Designing a minibinder against a Micrococcales antibiotic biosynthesis monooxygenase

The target was an antibiotic biosynthesis monooxygenase from Micrococcales.

Target sequence: MNGLVVVVSLSPANGHREKLLAVCRKYWPGVQEEPGCELFALHEGPESFMVIERWSSRLLWEQHLATADNAALNAELAPLLAEPANVWPLTAVPIGDKSKAIL

Starting binder sequence: SQTPEETLQAFIMFMAVFPNNKELAEIALRWMEELKKEASPEDKELNKGIDEFIAELKKKLGLN

The predicted pose of the binder on its target:
């Protein structure tokens, strides 16, 4: 079984941090209930937010991309961003102790 | 259940937020090609929308 980790960067435009958080609060519970969603976790760094996701399969992640709820989320995010968002679906490179090397 | 029109709009909006990612454009193209196979030939507006988006995705990917 090959799970998928996805990282997304969201850089709020100046003055839009709280609006971006409000959009996340609105949509996160629904995404977290989707088939295959094992993690959908917002993190704040110094200049941007990072979403760290885990999906049980690539297919279920792609089905998430296709949902009307994700379309609505992206429609609300788009005007709040200083620049286009980035998304990185990632393949694990398990090194060392797997209990500490796999998300 | 989600309609074909909603699936088309989901990928259009997704590509608006992530416009520079070729892997995601490839995903969108695969999904649109399957959607086109499932669309009723009589739904002219849906088929036009799918065809236009496929053309845009192919242009982004350098496929002509």
């Amino acid at each position: 079984m090959n799970g998928l980790v996805v990282v997304v960067s969201l850089s709020p435009a100046n003055g839009h941090r709280e609006k971006l958080l409000a959009v996340c609060r609105k949509y996160w519970p629904g995404v977290q209930e989707e088939p295959g969603c094992e993690l959908f976790a917002l993190h704040e760094g110094p200049e941007s937010f990072m979403v760290i996701e885990r999906w049980s399969s690539r297919l279920l992640w792609e089905q998430h991309l296709a949902t009307a709820d994700n379309a609505a989320l992206n429609a609300e995010l788009a005007p709040l961003l200083a620049e286009p968002a980035n998304v990185w679906p990632l393949t694990a490179v398990p090194i060392g102790d797997k209990s500490k090397a796999i998300l | 259940s989600q309609t074909p029109e909603e699936t088309l709009q989901a990928f259009i909006m997704f590509m608006a937020v992530f416009p520079n990612n070729k892997e995601l454009a490839e995903i969108a193209l695969r999904w649109m090609e399957e959607l086109k196979k499932e669309a009723s030939p009589e739904d002219k507006e849906l088929n036009k929308g799918i065809d236009e988006f496929i053309a845009e995705l192919k242009k982004k990917l350098g496929l002509n």

All structures and changes in binding described here came from computation, not from measurement.

Binding with p.Ala10Gly/p.Met13Phe was predicted to worsen relative to the starting design, which remained the template. In the binder's first helix, Ala10 had rested against target Ala66, while Met13 lay across target Ala71, Asn74 and Ala75. Gly10 only grazed Ala71, and Phe13 kept Ala71 and Ala75 but lost Asn74. Glycine removes a methyl group and tends to destabilize helices, and a rigid ring adapts less readily than methionine, so either edit could have been responsible.

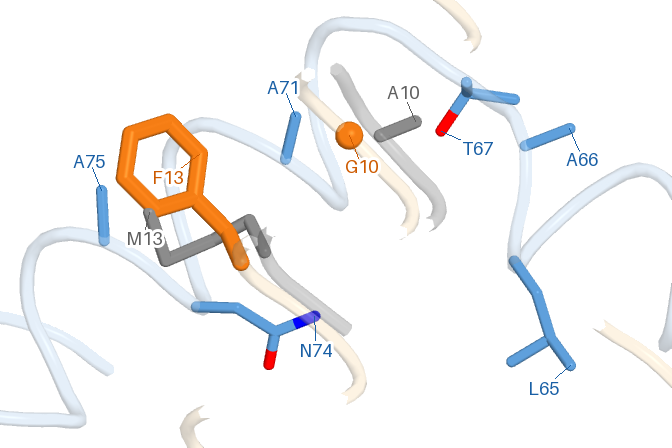
The p.Ala10Gly/p.Met13Phe edits, with old side chains in gray, new ones in orange, and target residues including Ala66, Ala71, Asn74 and Ala75 in blue. The close-ups each come from a single predicted structure, whose polar contacts are dashed; a bond that most other predictions lack is treated as absent in the text.

The p.Trp31Gln mutant lost a great deal of predicted affinity. From the binder's second helix, Trp31 had hydrogen-bonded to target Glu62 and covered Glu62, Gln63 and Ala66. Gln31 hardly reached Glu62, and binder Val17 also lost contact with target Ala78. Glutamine can donate a hydrogen bond too, but it apparently could not substitute for the broad indole ring.

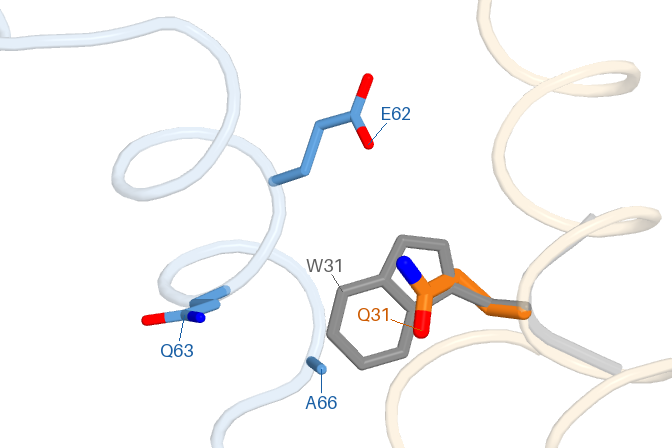
The p.Trp31Gln edit beside target Glu62, Gln63 and Ala66.

The p.Gln2Leu/p.Arg30Lys mutant, set against the template, was modelled as a much weaker binder. It could not be placed reliably on the target. Binder Gln2, in the N-terminal loop, had hydrogen-bonded to the backbone of target Ala66 and Ala68, and Arg30 in the second helix had formed a salt bridge with target Glu62. Leucine's side chain cannot hydrogen-bond and lysine presents its charge differently, but the effects of the two edits were not separated.

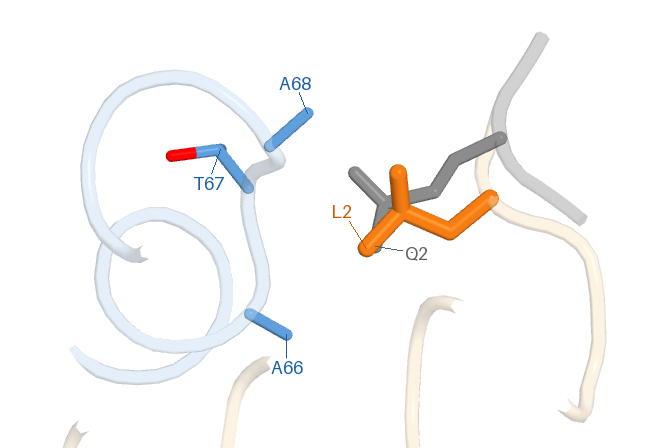
The p.Gln2Leu edit beside target Ala66, Thr67 and Ala68.

For predicted binding, p.Ala10Leu was harmful. Binder residue 10 traded target Ala66 for Thr67 and Ala68. Binder Gln2 lost its contact with Thr67 and its hydrogen bond to Ala68, and binder Met13 lost target Ala71. New contacts from binder Glu23 to target Pro89 and binder Ile27 to target Leu65 did not compensate. The larger side chain probably crowded its neighbors out of position.

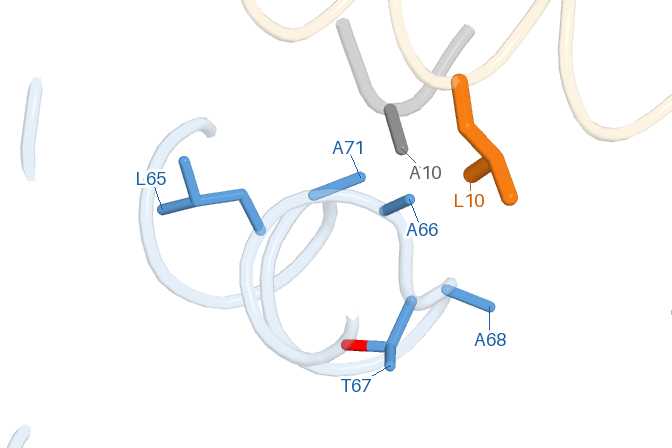
The p.Ala10Leu edit with target Leu65 through Ala68, and Ala71.

In comparison to the template, the binder carrying p.Ala10Met/p.Phe11Met showed a large loss of computed affinity. These first-helix residues had both touched target Ala66, with Phe11 also meeting target Leu65, but the mutant gave no dependable binding geometry. Extra bulk at position 10, loss of the ring at 11, or both may have spoiled the fit between the helices.

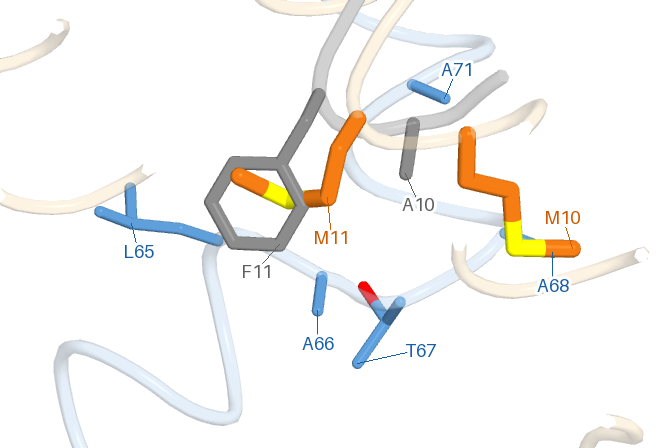
The p.Ala10Met/p.Phe11Met edits with target Leu65 through Ala68, and Ala71.

Binding with p.Ala16Leu was predicted to improve, and this mutant became the template. Ala16, in the binder's first helix, had made no consistent contact, whereas Leu16 reached target Ala78. Binder Glu6 also gained contact with target Ala68. Leucine suits a helix, and here it probably extended the hydrophobic interface to a spot that alanine was too short to cover.

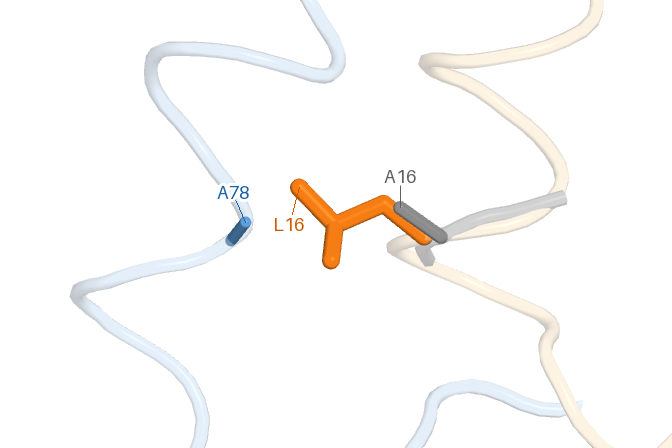
The p.Ala16Leu edit beside target Ala78.

The p.Met13Asp/p.Trp31Arg mutant lost much of its predicted affinity. No trustworthy complex emerged. Binder Met13 had covered target Ala71, Asn74 and Ala75, and binder Trp31 had covered target Glu62, Gln63 and Ala66. Burying charges against these partly nonpolar patches was probably costly. The earlier glutamine mutant suggested that losing Trp31 could have been enough, leaving the share due to Asp13 unknown.

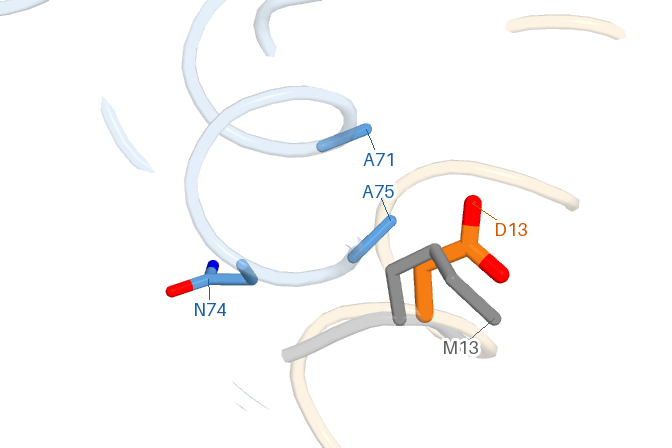
The p.Met13Asp edit beside target Ala71, Asn74 and Ala75.

Set against the template, p.Glu6Asp/p.Asn21Ser gave a stronger predicted binder, and both edits were carried forward. In the binder's first helix, Asp6 kept the contact that Glu6 had made with target Ala68. In the loop between the binder's first two helices, Asn21 had hydrogen-bonded to the backbone of target Val87, which Ser21 only brushed. Binder Gln2 also lost its packing against Ala68. These contacts did not explain the gain, and neither edit could be credited alone.

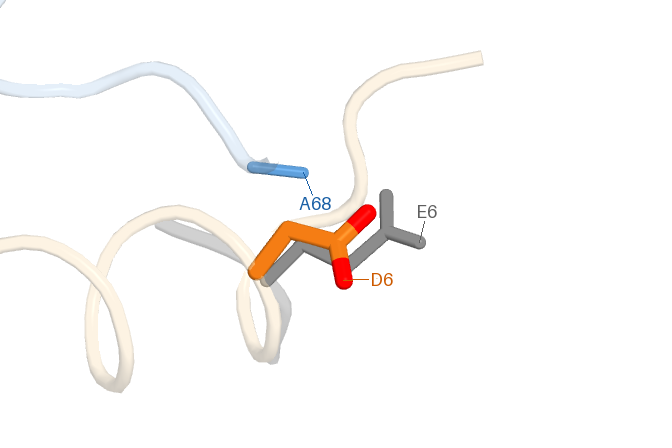
The p.Glu6Asp edit beside target Ala68.

For modelled binding, p.Phe14Val was beneficial, so it joined the template. Val14, in the binder's first helix, sat against target Leu65 as Phe14 had, and binder Phe11 recovered the Leu65 contact seen in the starting design. A smaller hydrophobic side chain may have let the neighboring ring settle closer.

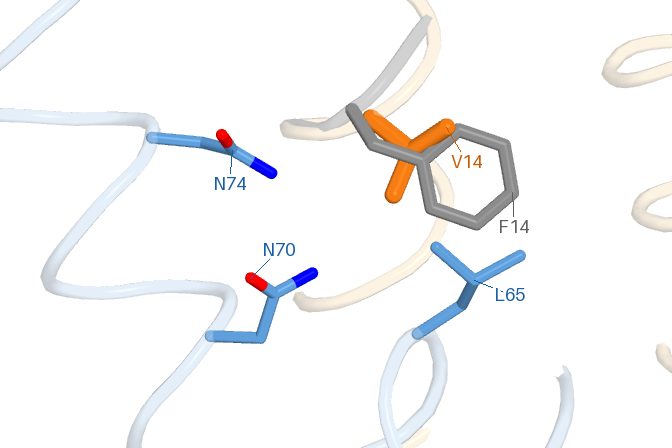
The p.Phe14Val edit with target Leu65, Asn70 and Asn74.

Compared with the template, the binder carrying p.Arg30His showed essentially no change in predicted affinity, and the edit was not kept. Binder Arg30 had formed a salt bridge with target Glu62 but also lay near the positive charge of target Arg58. His30 made no lasting contact. Losing an attraction and a repulsion together may have roughly cancelled out.

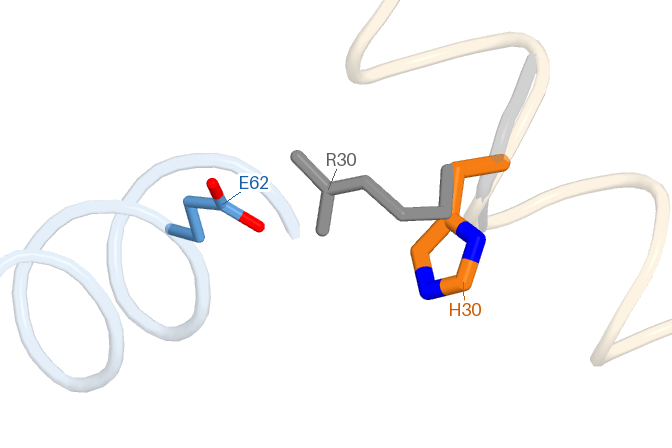
The p.Arg30His edit beside target Glu62.

Binding with p.Glu23Asp was predicted to hold, leaving the template unchanged. Glu23, in the binder's second helix, had formed a salt bridge with target Arg58 and leaned on target Pro89. The shorter Asp23 lost the bridge and only skimmed Pro89. The bridge therefore seemed to contribute little, as is common for ion pairs that compete with water.

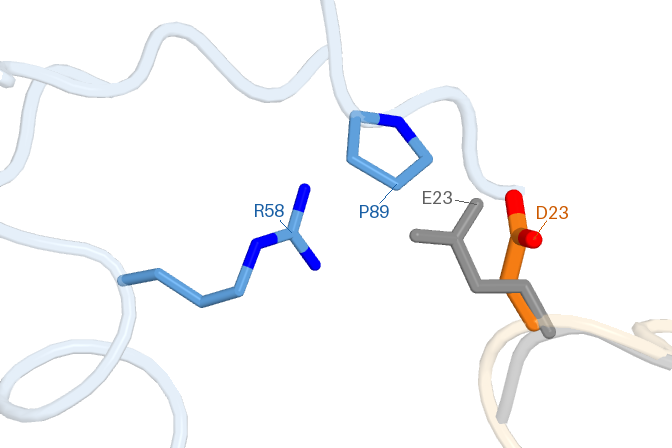
The p.Glu23Asp edit with target Arg58 and Pro89.

The p.Gln9Glu/p.Asn20Ile mutant suffered a steep drop in computed affinity. In the binder's first helix, Gln9 and Glu9 alike made only glancing contact with target Ala71. In the binder's loop, Asn20 had just brushed target Pro84, and Ile20 had no regular partner. Such small changes did not account for the loss. Asparagine can adopt backbone angles that isoleucine disfavors, so loop strain was one possibility, though the added charge could not be excluded.

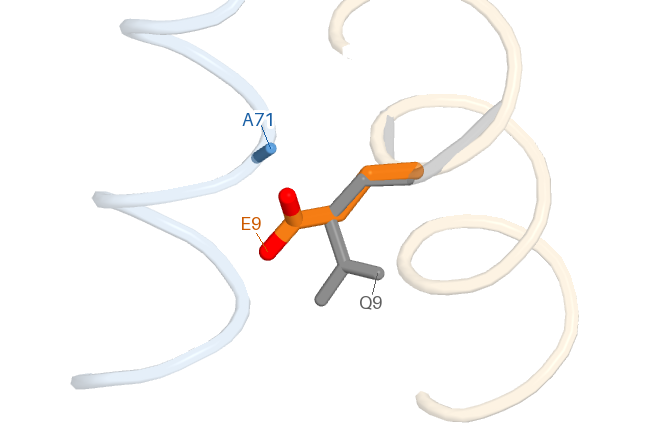
The p.Gln9Glu edit beside target Ala71.

Next to the template, the p.Val14Ser/p.Phe18Arg mutant was predicted to be a far weaker binder. Its position on the target was uncertain. Binder Val14 had contacted target Leu65, while Phe18 reached from the binder's loop to target Val8, Ala85, Asn86 and Val87, a patch formed mostly by strands. Both edits put polar groups against largely hydrophobic surface, so either or both could have disrupted the interface.

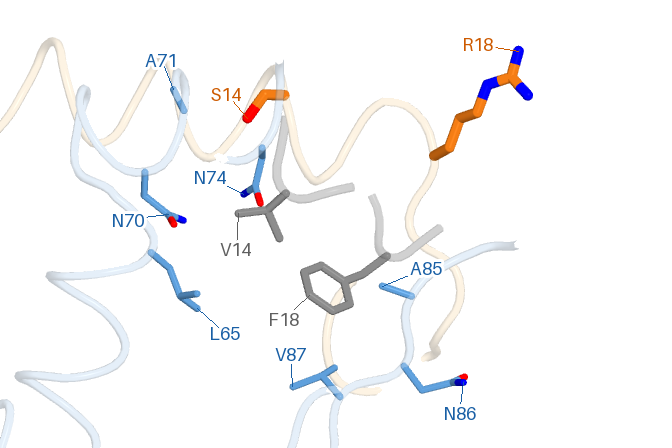
The p.Val14Ser/p.Phe18Arg mutant laid onto the template's pose, with target residues including Leu65, Ala85, Asn86 and Val87.

For predicted binding, p.Met13Ser/p.Glu23Gly was inconsequential, and the template stayed. Binder Met13, which by then touched target Ala71 and Ala75, gave way to a serine that met Ala71 and Asn74 and hydrogen-bonded to the latter. Binder Gly23 lost both target Arg58 and Pro89. The new hydrogen bond may have offset the lost packing, although opposing effects of the two edits were also possible.

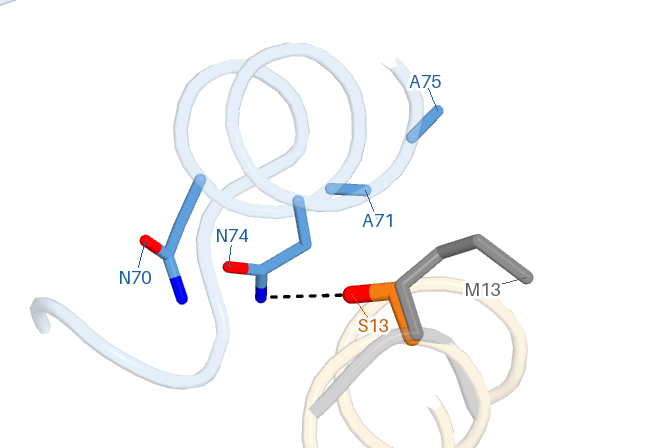
The p.Met13Ser edit with target Asn70, Ala71, Asn74 and Ala75.

In comparison to the template, the binder carrying p.Glu23Tyr showed about the same modelled affinity and was not adopted. Binder Tyr23 gave up the salt bridge to target Arg58, kept target Pro89 and added target Trp61. Together with the aspartate and glycine results, this suggested a permissive position where neither charge nor extra aromatic contact mattered much.

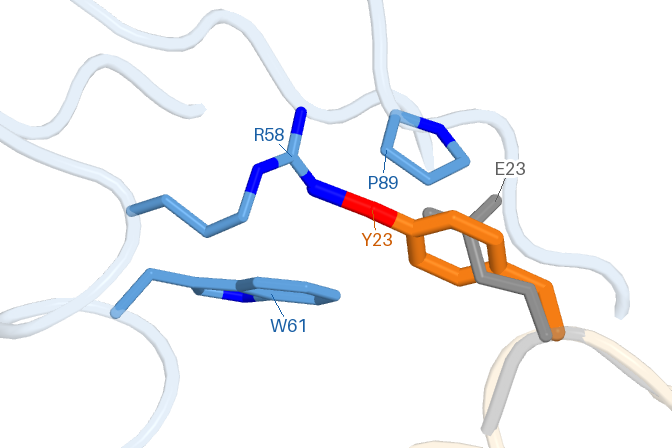
The p.Glu23Tyr edit with target Arg58, Trp61 and Pro89.

Binding with p.Pro19Met was predicted to worsen sharply. Pro19, in the binder's loop, had rested against target Pro84, and the mutant had no reliable bound arrangement. Proline restricts the backbone, so beyond its own contact it probably held the loop in a shape that presented binder Val17 and Phe18 to the target.

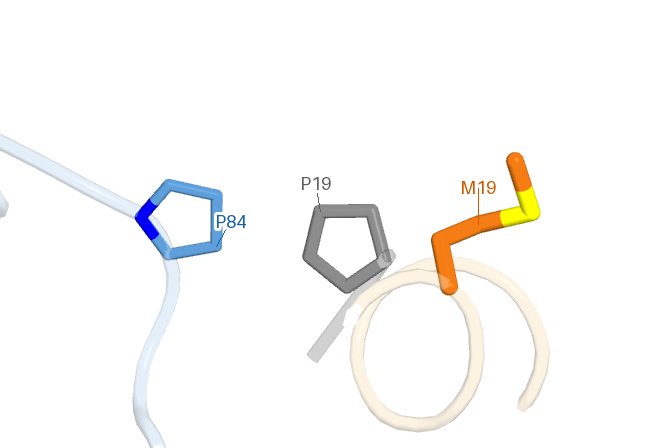
The p.Pro19Met edit beside target Pro84.

The p.Ala10Leu/p.Glu23Ala mutant lost predicted affinity by a wide margin. Binder Leu10 kept target Ala66 and added Thr67 and Ala71, while binder Ala23 kept target Pro89 without the Arg58 salt bridge. Elsewhere, binder Met13 gained target Asn74, and binder Leu24 and Ile27 gained target Leu65. However, binder Gln2 again lost target Thr67 and its hydrogen bond to Ala68, and binder Asp6 lost Ala68 too. The resemblance to p.Ala10Leu alone pointed to crowding at position 10, though Ala23 may have contributed.

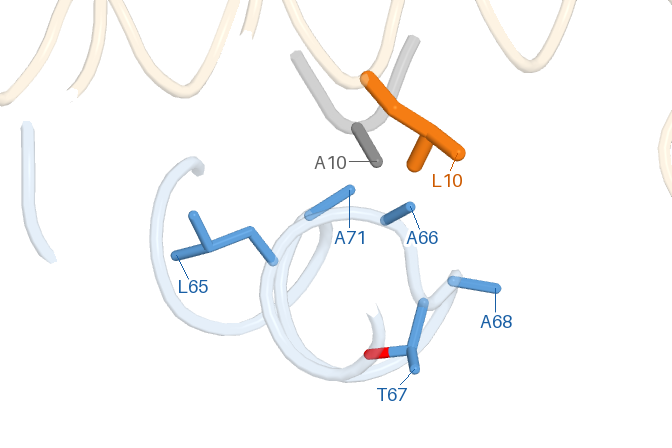
The p.Ala10Leu edit among target Leu65, Ala66, Thr67, Ala68 and Ala71.

The best design overall carried p.Glu6Asp/p.Phe14Val/p.Ala16Leu/p.Asn21Ser. It was predicted to bind far better than the starting design, with a confidently modelled interface.

Final binder sequence: SQTPEDTLQAFIMVMLVFPNSKELAEIALRWMEELKKEASPEDKELNKGIDEFIAELKKKLGLN

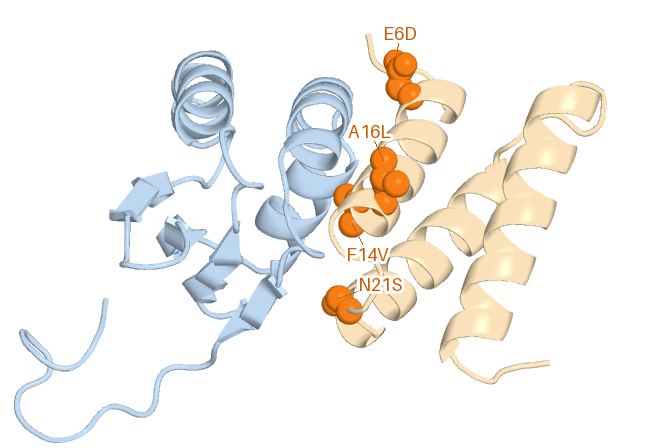
The whole final complex, with the target in pale blue, the binder in pale orange, and side chains that differ from the start as orange spheres.

Along the target's helical surface from Leu65 to Ala78, the predictions favored hydrophobic side chains of the appropriate size. On the binder, that meant alanine at 10, a compact valine at 14 beside the retained Phe11, and a leucine at 16 long enough to reach target Ala78. They also favored the broad ring of binder Trp31 over target Glu62, Gln63 and Ala66, and a rigid Pro19 against target Pro84. The best design kept binder Phe18 on the target's strands, the backbone hydrogen bond from binder Val17 to target Ala85, and the hydrogen bonds from binder Gln2 to the target backbone, although none of these was tested alone. Binder Asp6 and Ser21 were favored as a pair, for unclear reasons.

The salt bridges from binder positions 23 and 30 each appeared dispensable, and position 13 accepted serine alongside Gly23. The predictions argued against adding bulk at 10 or replacing Trp31 or Pro19. On the less direct evidence of paired edits, they also argued against polar residues at 14 and 18, Gly10 with Phe13, and Glu9 with Ile20.